# Antibody mutations against a streptococcal XRE regulator

The target is an XRE family transcriptional regulator from Streptococcus, possibly a single domain of it. Its site is mostly helical and mixes charged side chains with small polar and hydrophobic ones.

Target sequence: MTQSHLKELRRAQKLTQEELASRTGISVRTIARYEKDASMLRRAKYDTLKEIAEQLSVTVNDIFT

The starting antibody Fv: VH: QVQLVQSGAEVKKPGASVKVSCKASGYTFTDYQMNWVRQAPGQGLEWMGEIDPLSGSTYYDEKFQGRVTMTRDTSISTAYMELSRLRSDDTAVYYCARDGGPRDDSFAYWGQGTTVTVSS VL: DIQMTQSPSFLSASVGDRVTITCRASQSISSFLAWYQQKPEKAPKRLIYKASTLDSGVPSRFSGSGSGTEFTLTISSLQPEDFATYYCQQYWSTSDTFGQGTKLEIK

Here is the predicted structure of the unmutated complex.
Amino acid sequence: MTQSHLKELRRAQKLTQEELASRTGISVRTIARYEKDASMLRRAKYDTLKEIAEQLSVTVNDIFT
Amino acid sequence: QVQLVQSGAEVKKPGASVKVSCKASGYTFTDYQMNWVRQAPGQGLEWMGEIDPLSGSTYYDEKFQGRVTMTRDTSISTAYMELSRLRSDDTAVYYCARDGGPRDDSFAYWGQGTTVTVSS
Amino acid sequence: DIQMTQSPSFLSASVGDRVTITCRASQSISSFLAWYQQKPEKAPKRLIYKASTLDSGVPSRFSGSGSGTEFTLTISSLQPEDFATYYCQQYWSTSDTFGQGTKLEIK
């Protein structure tokens, strides 16, 4: 299954999609699409996933488990 | 070399539907987002929406929500855009456009365009 | 929605001129802006993305600059093949928005 916890982890940090976008250097468009479709997020390059995880104070694995 | 080849011109009456195809070659079809953009005669460019060819997930501009359906057939590397309940102001050239990949959501490659004329 | 406003809407210039087209966003789009050239009866062609990155095969007389809300496309020495309509596009938000276009005509 292609589930992720990205939206939940972002909201737990009290961040908007725009704030996460600013922190990571990833567009709001891309953040929104990652939250809508976990298979797109799983296909992101590892460096991108690591940056997202760092800004959310989690590991890459935490995003998908 | 990347190519996007679209289906031919269509003439439709108000109330009908049109389905435009966009056949991709020269790259891995499922690695890039496909977008649809239209241009009315003498007017600017208007984004309609996108599809992720791998998952089939779509994102439509609000103006077209409820009238547009974007699909794809990965076995023939082809994206489709269907617009229903056509009106005369849907007369336009319809383009497919592929993005640049990760971190580049602008439109690196464009199809040749498909003219759709809606007249009574 | 983020509105994109280009100026000027029309520009008349001569071969060899330096021309500047501006694009203003109604709110910050960081550097998520692209420029396209479109000739009559042709598909748009991307010139620049990420505000200042020149696309492959685009002549070096084209350049882009800006971030936030104000962006420019500059053609340093206009050539006959540069007479076209130019569009900016923001791709920061969940919906893409294009500027209304700038038609560049021969003087």
């Amino acid at each position: 299954m292609t589930q992720s916890h990205l939206k939940e982890l972002r909201r737990a940090q009290k961040l908007t999609q725009e704030e996460l976008a600013s922190r990571t250097g990833i567009s709001v468009r891309t953040i929104a699409r990652y939250e809508k479709d976990a298979s797109m997020l799983r296909r992101a390059k590892y460096d991108t996933l690591k940056e997202i995880a760092e800004q959310l104070s989690v590991t890459v694995n935490d995003i998908f488990t | 070399q990347v190519q996007l080849v679209q289906s031919g011109a269509e003439v439709k009456k108000p109330g009908a539907s049109v389905k435009v195809s966009c056949k991709a070659s020269g790259y891995t079809f499922t690695d890039y987002q496909m977008n649809w953009v239209r241009q009315a005669p003498g007017q600017g460019l208007e984004w309609m929406g996108e599809i992720d060819p791998l998952s089939g997930s779509t994102y439509y501009d609000e103006k077209f929500q409820g009238r547009v359906t974007m699909t794809r057939d990965t076995s023939i590397s082809t994206a489709y855009m269907e617009l229903s309940r056509l009106r005369s102001d849907d007369t336009a050239v319809y383009y497919c456009a592929r993005d640049g990949g990760p971190r580049d959501d602008s439109f690196a490659y464009w199809g040749q365009g498909t003219t759709v004329t809606v007249s009574s | 929605d983020i509105q994109m406003t280009q100026s000027p809407s029309f520009l008349s210039a001569s071969v060899g001129d330096r021309v500047t087209i501006t694009c203003r966003a109604s709110q910050s789009i960081s550097s998520f802006l692209a420029w396209y050239q479109q000739k009559p009866e042709k598909a748009p062609k991307r010139l620049i993305y990420k505000a200042s990155t020149l696309d492959s095969g685009v002549p070096s007389r084209f350049s882009g600059s800006g971030s936030g809300t104000e962006f420019t496309l500059t053609i340093s020495s206009l050539q006959p093949e540069d007479f076209a309509t130019y569009y900016c596009q923001q791709y920061w938000s969940t919906s893409d928005t294009f500027g209304q276009g700038t038609k560049l005509e021969i003087k």

Residues are numbered sequentially along each chain. Antibody residues are marked heavy or light, and all others belong to the target. Every outcome here comes from scoring the interface of a predicted structure, so neither structures nor outcomes are measured.

## Heavy Q33V

What happens when valine replaces this CDR-H1 glutamine? The mutant scores about level with the starting design, which remains the best design so far. Both side chains only graze target M40.

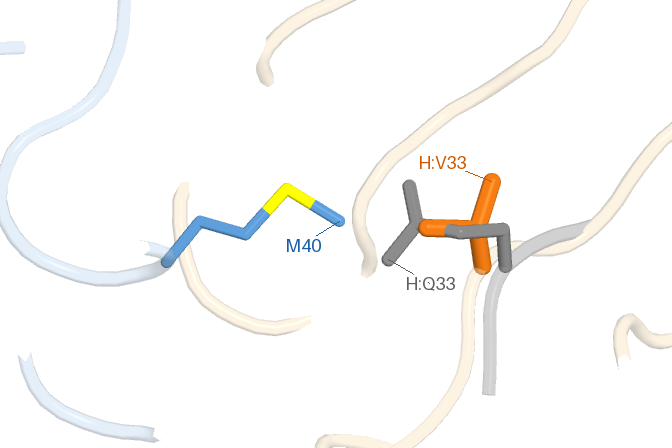
Heavy Q33V beside target M40, with the old side chain gray, the new one orange and the target's residues blue. Each close-up shows one of several predicted models, with close polar atoms joined by dashes; the text goes by what most predictions agree on, which may be fewer bonds.

## Heavy F107N

Does it matter if this CDR-H3 phenylalanine becomes asparagine? The score hardly moves, and the mutation is dropped. Neither residue keeps a steady contact with the target, although heavy Y59 now rests against target R33.

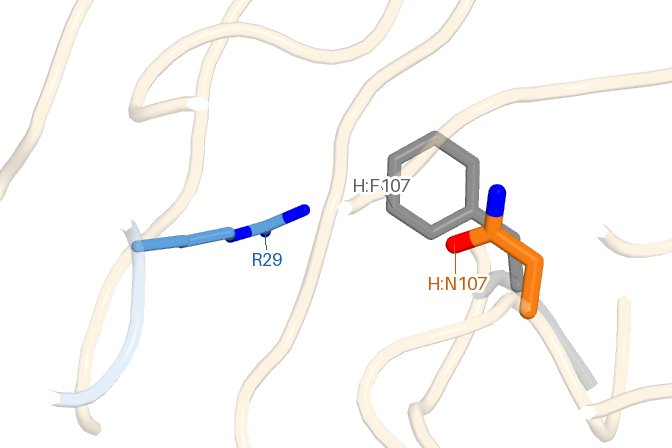
Heavy F107N, shown with target R29.

## Heavy Q33E

How does glutamate fare at heavy 33? It is inferior by the score. Glutamine brushes target M40, whereas the mutant cannot be placed reliably on the target. The two side chains are similar in size, so the added negative charge is the likely cause.

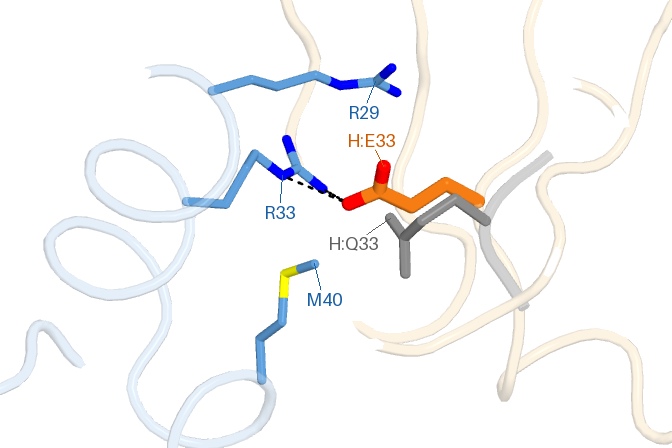
Heavy Q33E with target R29, R33 and M40.

## Heavy S55H

What does histidine do in place of this CDR-H2 serine? By the score, it makes an inferior design. Serine hydrogen-bonds to target D37, and the mutant has no dependable pose. A bulky ring may be unable to reproduce the small hydroxyl's close approach.

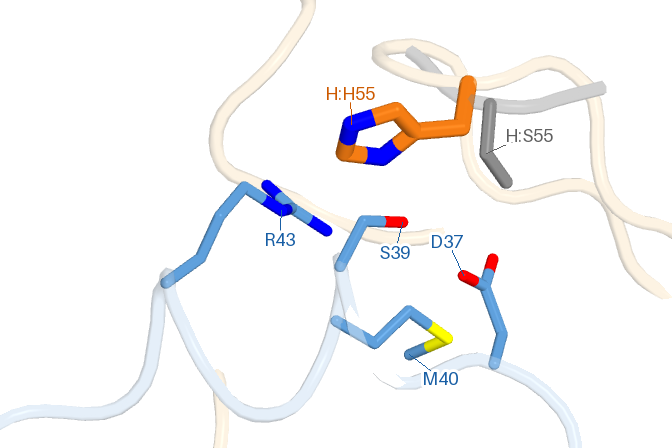
Heavy S55H with target D37, S39, M40 and R43.

## Heavy D52G, heavy R103Y and light F32L

How do these three mutations fare together? The mutant is inferior by the score and is set aside. In the starting design, heavy D52 forms a salt bridge with target R43 while lying near the like-charged D37. Heavy R103 hydrogen-bonds to target T48, and light F32 lies against I26 and S27. The mutant's placement is uncertain, and this comparison cannot divide the blame.

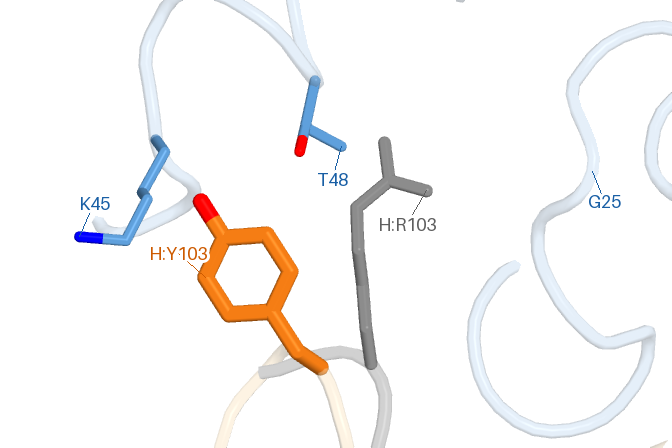
Heavy R103Y with target G25, K45 and T48, the mutant laid onto the earlier design's pose.

## Heavy N35R, E50Q and S57K

What follows from adding two basic side chains and removing an acid? The score ranks this mutant as inferior, and no reliable pose emerges. Beforehand, heavy N35 hydrogen-bonds to target R29, heavy E50 forms salt bridges with R29 and R33, and heavy S57 skims K36 and D37. A more positive surface plausibly clashes with those arginines, though no single mutation is isolated.

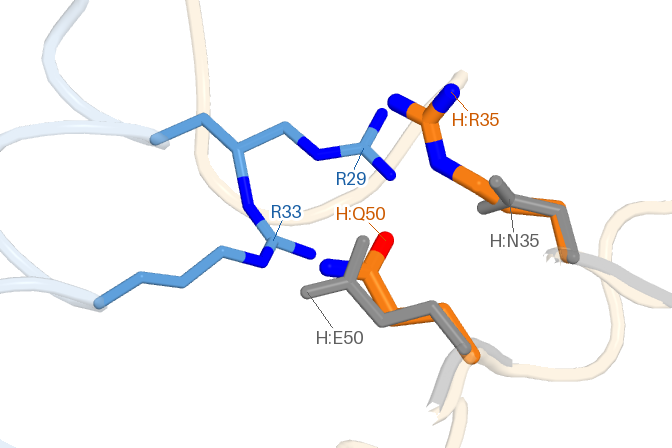
Heavy E50Q and N35R with target R29 and R33, the mutant laid onto the earlier design's pose.

## Heavy N35D

And if heavy 35 becomes aspartate? The score is essentially unchanged, so asparagine stays. The hydrogen bond to target R29 becomes a salt bridge, and heavy Q33 settles against M40. The cost of stripping water from a new charge may cancel the benefit of pairing it.

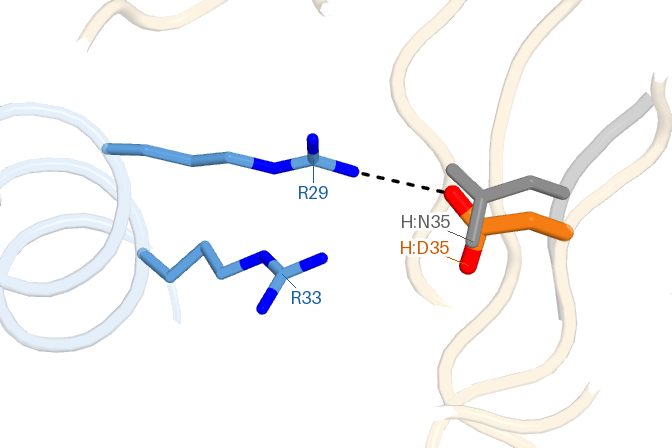
Heavy N35D beside target R29 and R33.

## Heavy Q33Y

What difference does tyrosine make at heavy 33? Very little by the score, and it is not kept. Where glutamine only grazes target M40, tyrosine packs against both R33 and M40. Heavy S57 also gains a hydrogen bond to target K36, and heavy D99 a salt bridge to R33. The contacts do not explain why these additions bring no advantage.

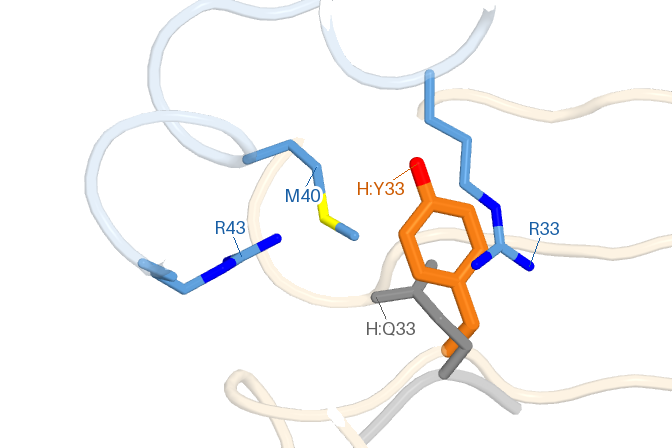
Heavy Q33Y with target R33, M40 and R43.

## Heavy Y59F

Does removing this CDR-H2 tyrosine's hydroxyl change anything? The mutant roughly ties with the starting design, which stands. Tyrosine lightly touches target A32, R33 and K36, while phenylalanine sits more firmly on A32 and K36. The hydroxyl appears dispensable.

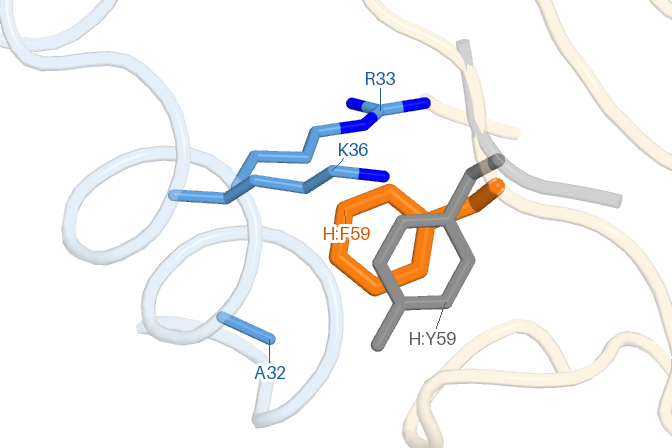
Heavy Y59F beside target A32, R33 and K36.

## Heavy Y59D

What about replacing that tyrosine with aspartate? This too is comparable by the score and is not carried forward. Of the tyrosine's light contacts, only a brush with target K36 remains. Since both a ring and a short acid are tolerated, heavy 59 probably contributes little here.

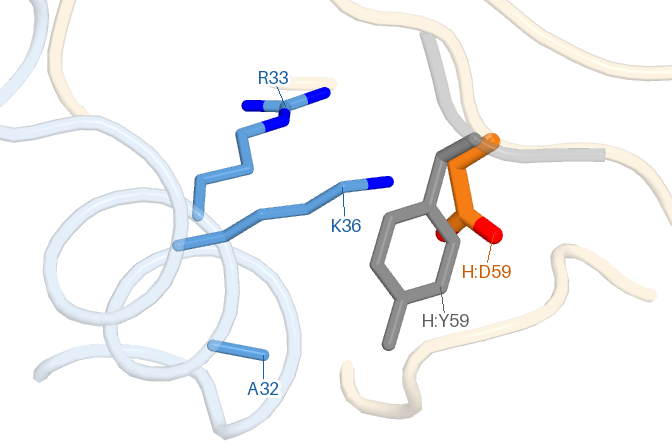
Heavy Y59D beside target A32, R33 and K36.

## Light F32L

How does this CDR-L1 mutation fare alone? It is inferior to the starting design by the score. Phenylalanine lies against target I26 and S27, but the leucine mutant yields no trustworthy pose. A broad, flat ring seems to suit this target loop better than a branched chain. The same loss may have contributed to the earlier triple mutant's result.

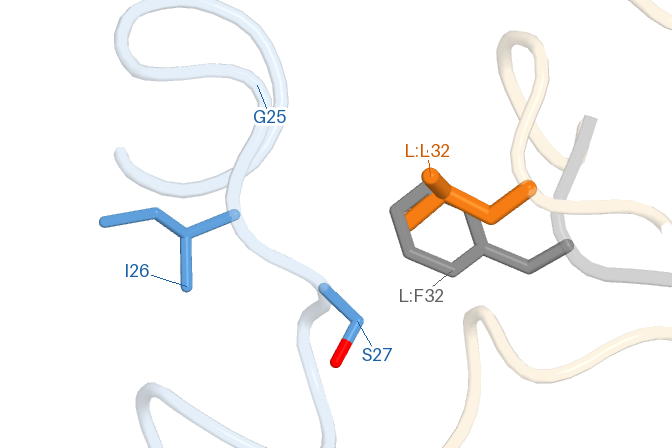
Light F32L with target G25, I26 and S27.

## Heavy D52N

What happens when this CDR-H2 aspartate becomes its neutral amide? The mutant is far superior by the score and becomes the best design so far. Aspartate pairs with target R43 but sits close to the negative D37. Asparagine instead hydrogen-bonds to D37, S39 and R43.

Elsewhere, heavy Q33 gains packing on target M40 and a hydrogen bond to R43, heavy P102 meets K45, and heavy L54 loses its packing on R43. The likely lesson is that turning a repulsion into hydrogen bonds can be worth more than the salt bridge given up.

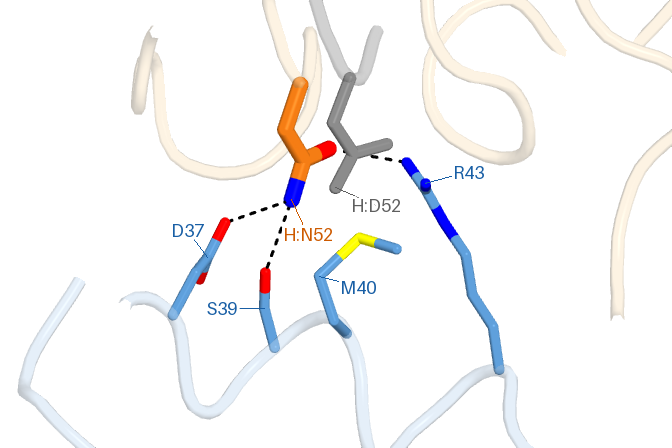
Heavy D52N with target D37, S39, M40 and R43.

## Light D96V

With heavy N52 in place, what does valine do at this CDR-L3 position? It gives a design superior by the score, and the mutation is kept. A salt bridge to target R29 gives way to packing on the same residue. Heavy R103 gains contact with target K45, while heavy D105 stops packing on R29.

Arginine offers a hydrocarbon stalk as well as a charge. With heavy E50 already pairing with R29, a nonpolar neighbor may be more useful than another acid.

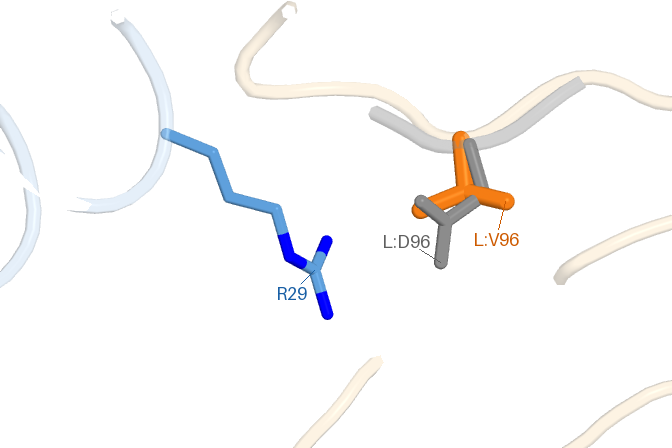
Light D96V beside target R29.

## Heavy Q33V, S57Y and D105T

What comes of changing all three heavy CDRs at once? The score rates the mutant superior, making it the best design so far. Heavy V33 keeps glutamine's packing on target R33 and M40 but gives up the hydrogen bond to R43. Heavy Y57 spreads across target K36 and D37, where serine rests only on D37.

Heavy T105 trades aspartate's hydrogen bond to target T30 and salt bridge to R33 for a hydrogen bond to R29 and packing on both arginines. Heavy D99 gains a salt bridge to R29, and heavy Y59 loses its contacts with A32 and K36. A closer fit around the arginines may help, but this comparison credits only the set.

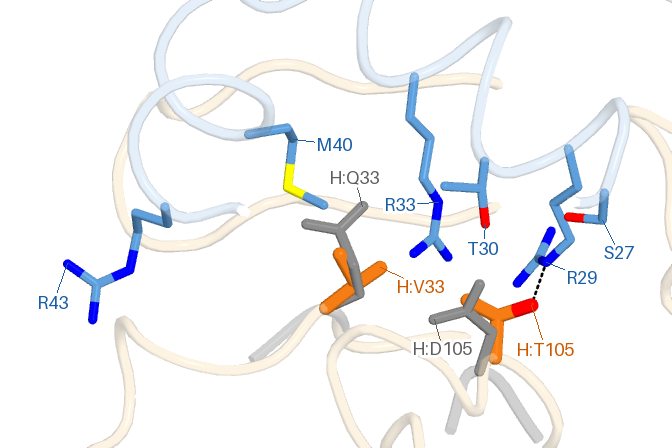
Heavy D105T and Q33V with target S27, R29, T30, R33, M40 and R43.

## Heavy V33Q

What if heavy 33 now returns to glutamine? The reversion is inferior by the score, so valine stays. Both residues pack against target R33 and M40, and the differences lie elsewhere. Heavy D99 loses its salt bridge to R29, heavy T105 its hydrogen bond to R29, and heavy R103 its hydrogen bond to T48. New packing by heavy L54 on S39 and heavy Y59 on R33 and K36 apparently does not compensate.

Valine thus helps here although it is neutral in the starting design, which suggests that its value depends on the other mutations.

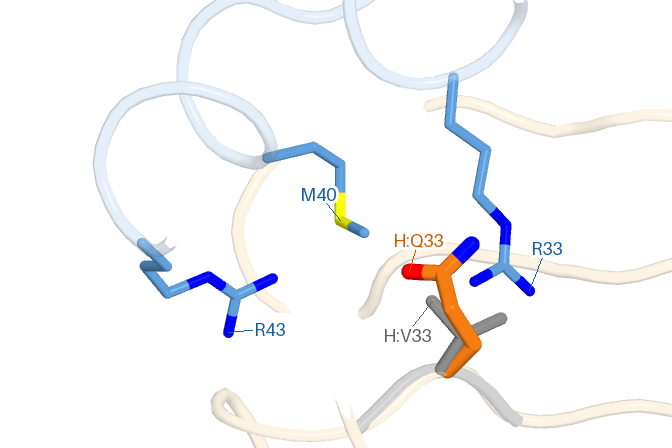
Heavy V33Q with target R33, M40 and R43.

## The final design and what the target wants

The best design overall carries heavy Q33V, D52N, S57Y and D105T with light D96V. It is far superior to the start by the score, and its interface is predicted with confidence.

Final sequence: VH: QVQLVQSGAEVKKPGASVKVSCKASGYTFTDYVMNWVRQAPGQGLEWMGEINPLSGYTYYDEKFQGRVTMTRDTSISTAYMELSRLRSDDTAVYYCARDGGPRDTSFAYWGQGTTVTVSS VL: DIQMTQSPSFLSASVGDRVTITCRASQSISSFLAWYQQKPEKAPKRLIYKASTLDSGVPSRFSGSGSGTEFTLTISSLQPEDFATYYCQQYWSTSVTFGQGTKLEIK

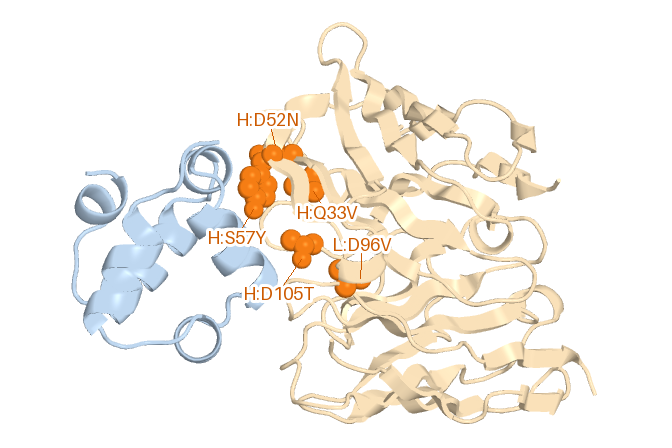
The final complex, with the target pale blue, the antibody pale orange and side chains that differ from the start as orange spheres.

The predictions favor a mix of charge pairing and packing around target R29 and R33. Acids at heavy 50 and 99 pair with both arginines, neutral polar heavy N35 and T105 hydrogen-bond to R29, and valines at heavy 33 and light 96 supply nonpolar surface.

Near target D37, they favor compact, neutral hydrogen-bond donors, namely asparagine at heavy 52 and serine at heavy 55, with heavy Y57 lying alongside. Aromatic light F32 and W92 cover the target from I26 to V28, with W92 also pairing backbone to backbone with V28 and R29. The long heavy R103 reaches target K45 and T48.

For predicted binding, the choices to avoid are aspartate at heavy 52 or light 96, glutamate at heavy 33, histidine at heavy 55, leucine at light 32 and, probably, extra positive charge facing the target's arginines.